Scientist: Our minibinder covers a helical face and nearby loops of a bacterial putative DnaT-like domain-containing protein.

The target, possibly a single domain, is MRYNYSIKQIEVKRMALIVEDGSVVPNADSFQTLADARTTAANIGLTLPVDDTEAEVVLRQGYLNLLQRERSLQGSRISAVQTGIYPRSSVLNNCFPVDPDVIPNEVKLAQLYASDAINSGAETNNVNTGEKLSGFNVQGVYSETYQDGSRQSTNPSIQGVYNSLYPLTKAGYQASPCGGGGGLYRENMGYL

The starting binder, our first baseline, is SSDDAEAEAAFAYIERVFGRATESEQELVHRMLMSATNPRQMRRSIRLVRDMLRLSLALRAAQ

Here is the predicted structure of the unmutated complex.
Amino acid sequence: MRYNYSIKQIEVKRMALIVEDGSVVPNADSFQTLADARTTAANIGLTLPVDDTEAEVVLRQGYLNLLQRERSLQGSRISAVQTGIYPRSSVLNNCFPVDPDVIPNEVKLAQLYASDAINSGAETNNVNTGEKLSGFNVQGVYSETYQDGSRQSTNPSIQGVYNSLYPLTKAGYQASPCGGGGGLYRENMGYL
Amino acid sequence: SSDDAEAEAAFAYIERVFGRATESEQELVHRMLMSATNPRQMRRSIRLVRDMLRLSLALRAAQ
């Protein structure tokens, strides 16, 4: 396996998480610290590796895994050069504005559920479990279609990712009291 | 296996586009690949980085 030869030459070393705090932190790779992730995981019964280096890897992987769900999210990135799905502008969380320099707790929970799924060996690629991203739709440059608007997964942690993000999604907005295609919808989405 | 072939293709893509990535993205690629502790983690990291770069380059091209 050719990539094994190249990659096995790289020394494994511990790298502390670089936390995105809403300011578009350069090369960010987590929405939360390892300590906070461990506290939350213990409180809600999720599992991270005991080894700090391995836990940081799965948290980093969870951070990037959320990119698969970005097309379903309200609003837009603050910067084209940010590494993650947040921070974002023009987002309503159950009709309440989310400040463009804030990382919602829902996003941190979603990362942790994704990391728990990764740690358990679950398939976390965007597979056909009621939600499919076959690519991105970025202003018509790269366009693919969703197979189904239903978001249901057989993996509890993948369902946790969807449930945590739901109020931040376009579907969650449309289901909320401020959604449904009226004038309030236009004015809310018009805030930059 | 098909997992190995996908990871190899994804790594080739990463190599091909690396110079067009921002410094932050280049550092994150480095951190993802250097921190992996086993081949399964490495293959997953490679795919995630490929997807991040595809998205980032598409966003910048659409500006």

Colleague: Every structure and binding outcome here is computed, not measured.

Scientist: Does S24->V help or hurt?

Colleague: It is predicted to hurt. Binder S24, in helix 2, rests against target N27 and hydrogen-bonds to its backbone. Valine has no hydroxyl for that bond, which may be why the mutant has no reliable docked arrangement.

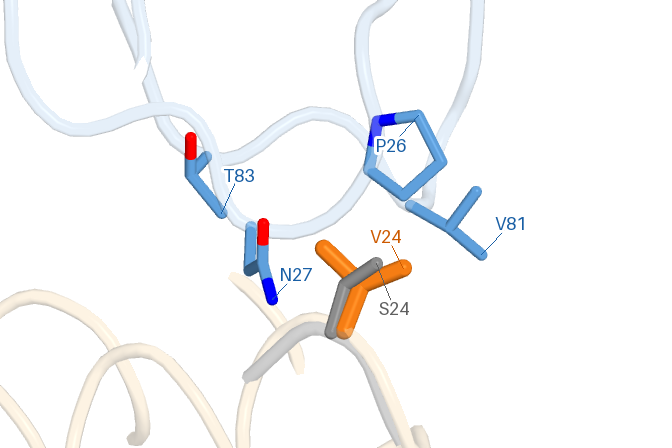
S24->V overlaid on the earlier pose near target P26, N27, V81 and T83, with the old side chain gray, the new orange and target residues blue. These views use one predicted model apiece and draw its polar contacts as dashes; the text follows the consensus of the predictions, so the two can differ.

Scientist: Would swapping the baseline for the R44->T mutant improve our hit?

Colleague: Yes, a predicted improvement, and it becomes the baseline. In helix 3, arginine touches target Q61 and I118. Threonine keeps only Q61, while binder T37 gains contact with target E54. Perhaps the shorter side chain lets the binder settle more comfortably.

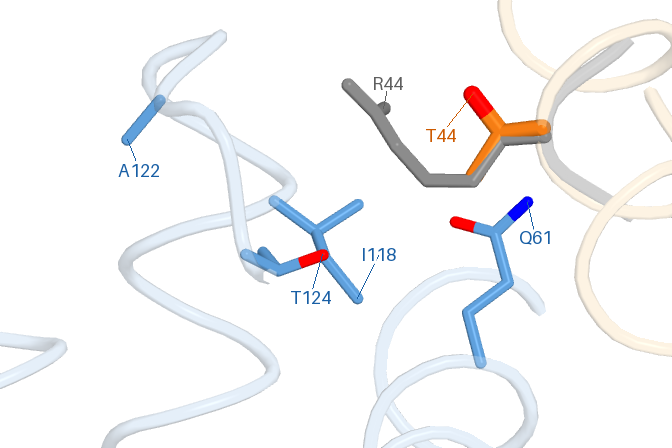
R44->T with target Q61, I118, A122 and T124.

Scientist: Are F11->W, F18->H and L55->F together likely to make the binder stickier?

Colleague: No, predicted binding is about unchanged, so the baseline stays. In helix 1, the larger W11 keeps target Y5 and adds N4, while the more polar H18 loses target M1. In helix 3, position 55 only grazes the target either way. Gains and losses may cancel.

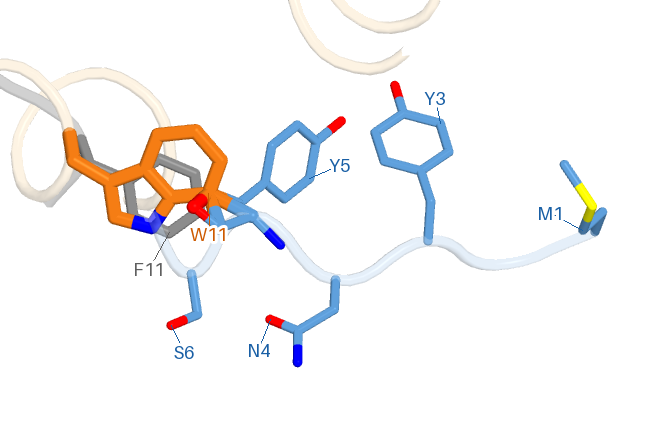
F11->W with target Y3, N4 and Y5.

Scientist: What's the likely effect of M32->I with S35->A?

Colleague: A predicted loss in binding, so we keep neither. Both sit in helix 2. M32 lies against target R60, Q61 and L64, but the shorter, branched isoleucine misses Q61. Alanine cannot make serine's hydrogen bond to R60. The binder shifts and finds other contacts, apparently without compensating. Either mutation could be responsible.

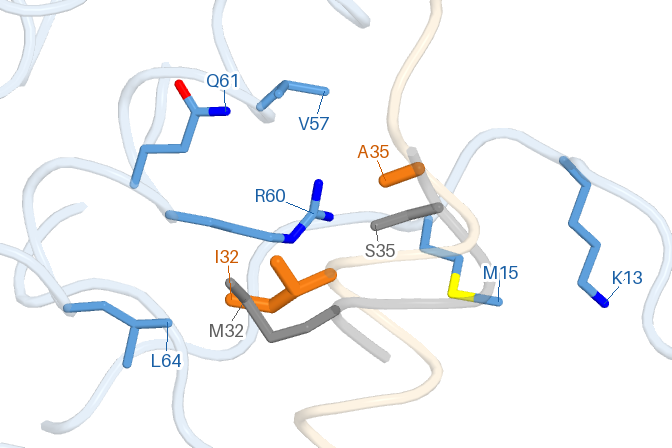
M32->I and S35->A with target V57, R60, Q61 and L64.

Scientist: Briefly, what is the expected effect of A9->E with M52->F?

Colleague: They are expected to enhance binding, and both join the baseline. Position 9, in helix 1, has no lasting target contact either way. In helix 3, F52 keeps methionine's contacts with target L64 and L67 and adds T83. The binder shifts, gaining a hydrogen bond from its E27 to target N27. An aromatic ring plausibly covers this hydrophobic patch better, though its contribution isn't isolated.

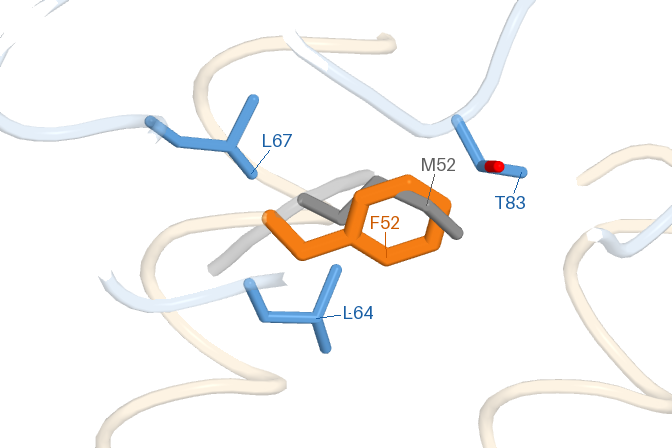
M52->F with target L64, L67 and T83.

Scientist: Is the effect of E23->I with T37->R on affinity positive, negative or null?

Colleague: About null in the prediction, so the baseline stands. Position 23, in helix 2, stays clear of the target. In the binder's loop, R37 trades threonine's contact with target E54 for a salt bridge to D51, and the pose moves. Exposed charge pairs often gain little because water competes for them.

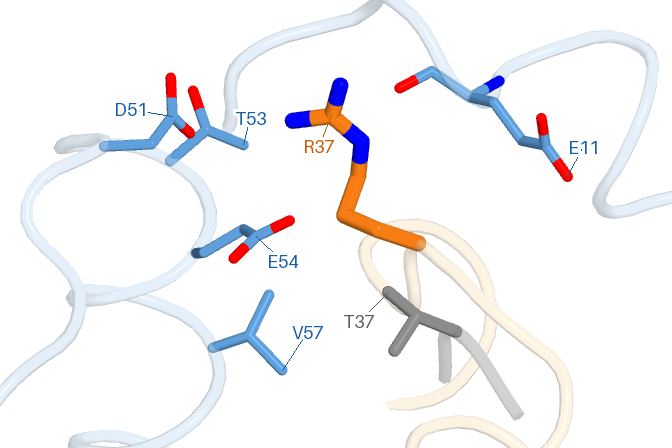
T37->R with target D51, T53 and E54.

Scientist: Do G19->D, R20->E and N38->S help or hurt?

Colleague: They are predicted to help, and all enter the baseline. Positions 19 and 20 in helix 1 and 38 in the loop have no consistent target contact before or after. Binder R31 even loses target R14, and binder S35 loses M15. The contacts don't explain this gain.

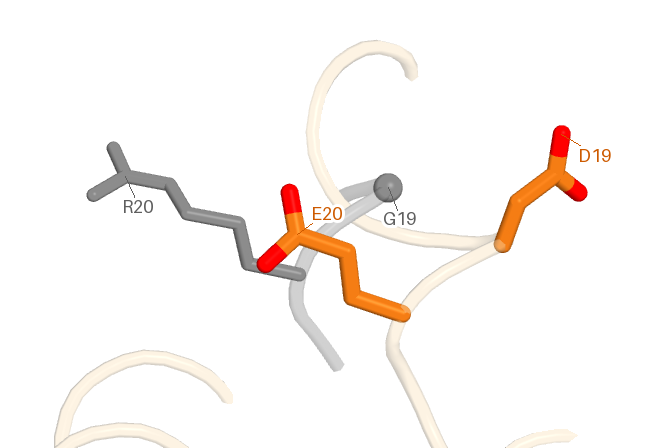
G19->D and R20->E, with no target residue near enough to draw.

Scientist: Would the mutant with L48->K and L55->I improve on the baseline?

Colleague: No, it is a large predicted setback, with no dependable pose, and we discard it. In helix 3, L48 nestles against target Q61, L64 and N65, whereas L55 only brushes L67, E70 and R77. Burying lysine's charge at 48 is the likelier problem, though I55 could contribute.

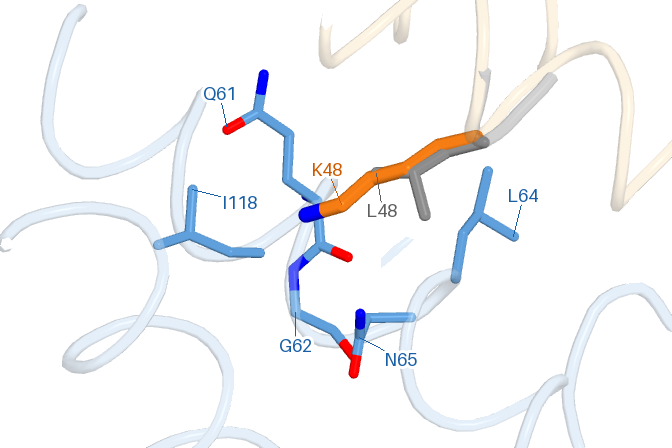
L48->K overlaid on the earlier pose near target Q61, L64 and N65.

Scientist: Are F18->K, R47->K and L59->F likely to make it stickier?

Colleague: No, it is modelled as less sticky, so the baseline holds. K18 gives up phenylalanine's hydrophobic contact with target I7. In helix 3, position 47 still just skims target N125, and F59 adds A80 to leucine's contact with R77. The binder shifts, gaining some hydrogen bonds but losing those from its E27 to target N27 and its R31 to that residue's backbone. No single mutation can be blamed.

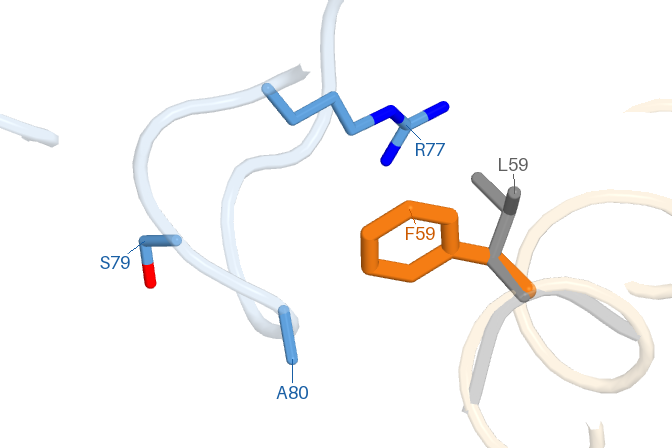
L59->F near target R77, S79 and A80, with the old binder overlaid on the new pose.

Scientist: What's the likely effect of A5->E with M32->I?

Colleague: A large predicted loss, so neither is kept. Position 5, in helix 1, has no stable target contact either way. I32 again holds target R60 and L64 but drops Q61, and the pose shifts. With S35 intact this time, suspicion falls on the isoleucine.

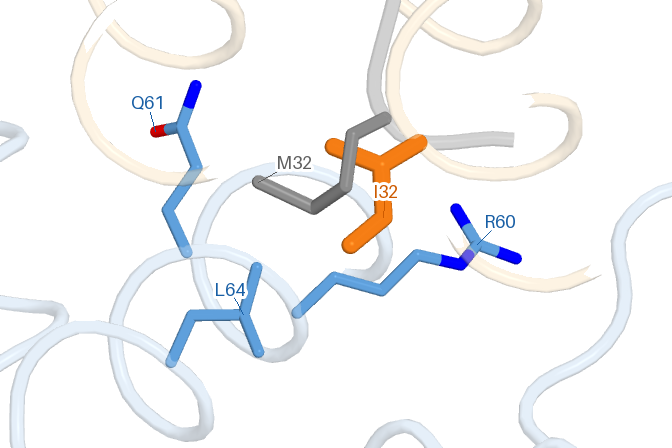
M32->I with target R60, Q61 and L64.

Scientist: What should I expect from R40->E?

Colleague: Essentially no effect on computed binding, and the baseline stays. Binder R40, in helix 3, only grazes target G121 and A122, and glutamate makes no lasting contact. Tolerating a charge reversal suggests this position contributes little.

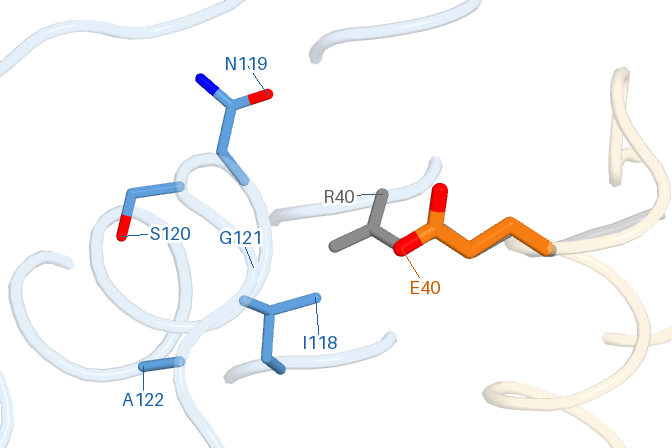
R40->E with target G121 and A122.

Scientist: Is the effect of M32->I with R54->A positive, negative or null?

Colleague: Negative for predicted affinity, so we drop both. In helix 3, R54 has no regular target contact and alanine just brushes target S134. I32 again lacks Q61, the more plausible cause, and a new contact between binder L55 and target L67 apparently cannot offset it.

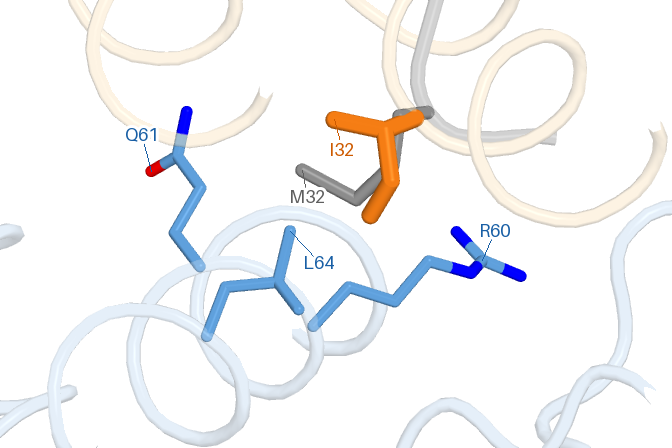
M32->I beside target R60, Q61 and L64.

Scientist: Do M32->I, R40->E and R47->A help or hurt?

Colleague: They are predicted to hurt badly, and the baseline remains. I32 misses target Q61, while E40 and A47 give up light contacts with the target loop carrying G121 and N125. The binder shifts, and its S24 and R31 lose contacts with target N27. R40->E alone is about neutral, which points toward the other mutations.

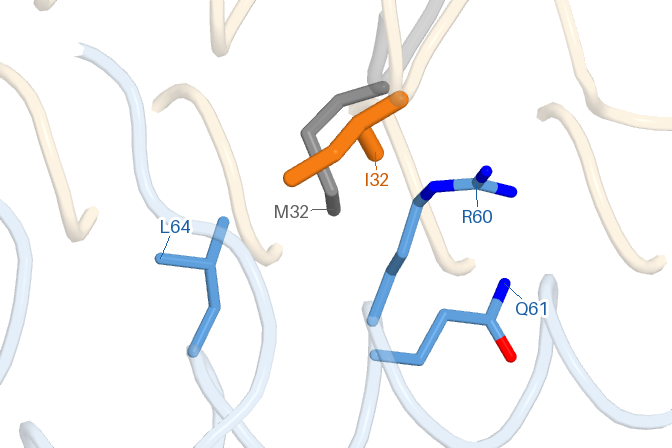
M32->I near target R60, Q61 and L64.

Scientist: Would swapping to the mutant with M32->I and S56->A be an improvement?

Colleague: No, a large predicted setback, so we don't swap. Position 56, in helix 3, stays off the target. I32 loses Q61, and binder R31 exchanges its hydrogen bonds to target N27 for bonding to the backbone of A16. Changing position 32 may unsettle its neighbour.

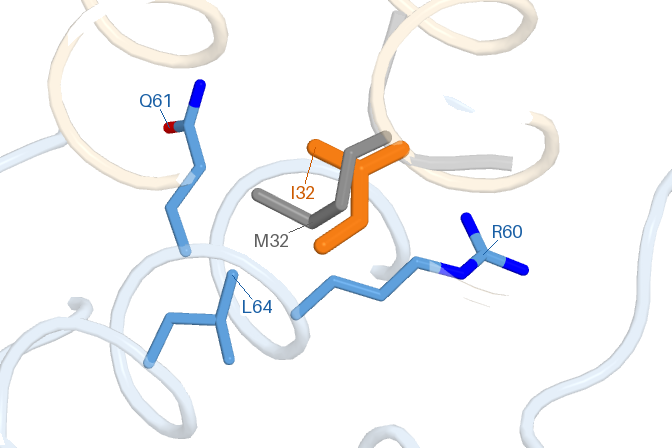
M32->I against target R60, Q61 and L64.

Scientist: Are V29->L and R47->A likely to make it stickier?

Colleague: No, much less sticky in the prediction, so neither carries forward. In helix 2, L29 just reaches target L64, where valine has no steady contact. A47 touches target V127 instead of skimming N125. The pose shifts, and binder S24 and R31 again lose contacts with target N27. That disruption may explain the loss, but either mutation could cause it.

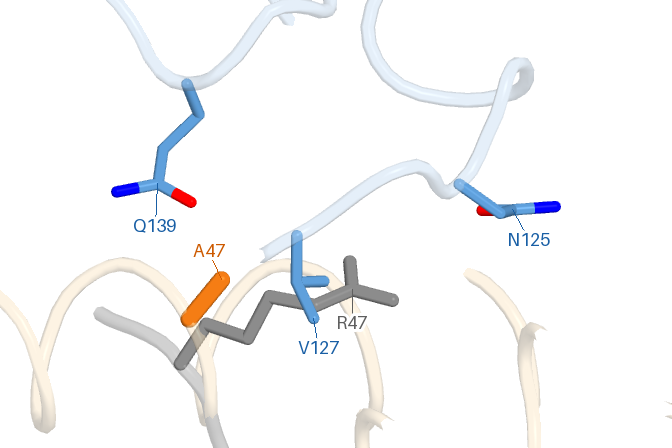
R47->A with target N125, V127 and Q139.

Scientist: Which design is best overall?

Colleague: The baseline carrying A9->E, G19->D, R20->E, N38->S, R44->T and M52->F. It is predicted to bind far better than the start, with a confidently modelled interface.

Its sequence is SSDDAEAEEAFAYIERVFDEATESEQELVHRMLMSATSPRQMRTSIRLVRDFLRLSLALRAAQ

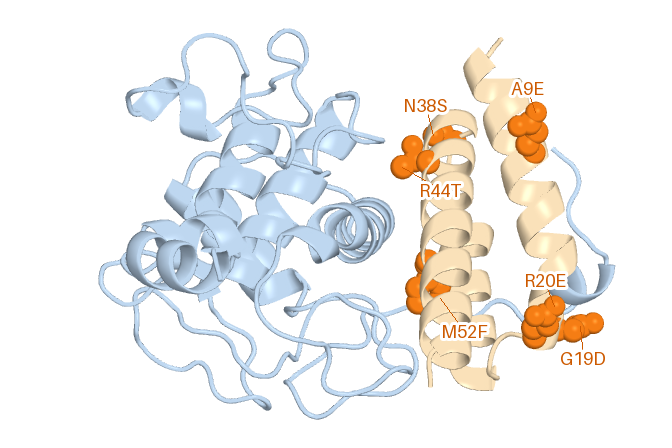
The final complex, with the target pale blue, the binder pale orange and side chains differing from the start as orange spheres.

Scientist: What does this target want from a binder?

Colleague: The predictions favor hydrophobic side chains around target L64: binder L28, flexible M32, L48 and aromatic F52. Target Q61 takes hydrogen bonds from binder S45 and through a backbone contact with Q41, and threonine beats arginine beside it at 44. Target N27 suits the polar binder residues S24, E27 and R31, with R31 also forming a salt bridge to target D29. Binder F11, F18, M42 and I46 cover the target's N-terminal stretch.

The predictions argue against valine at 24 and isoleucine at 32, although the latter never appears alone. They also suggest caution with lysine at 48, replacing R47, and anything that loosens the hold on target N27.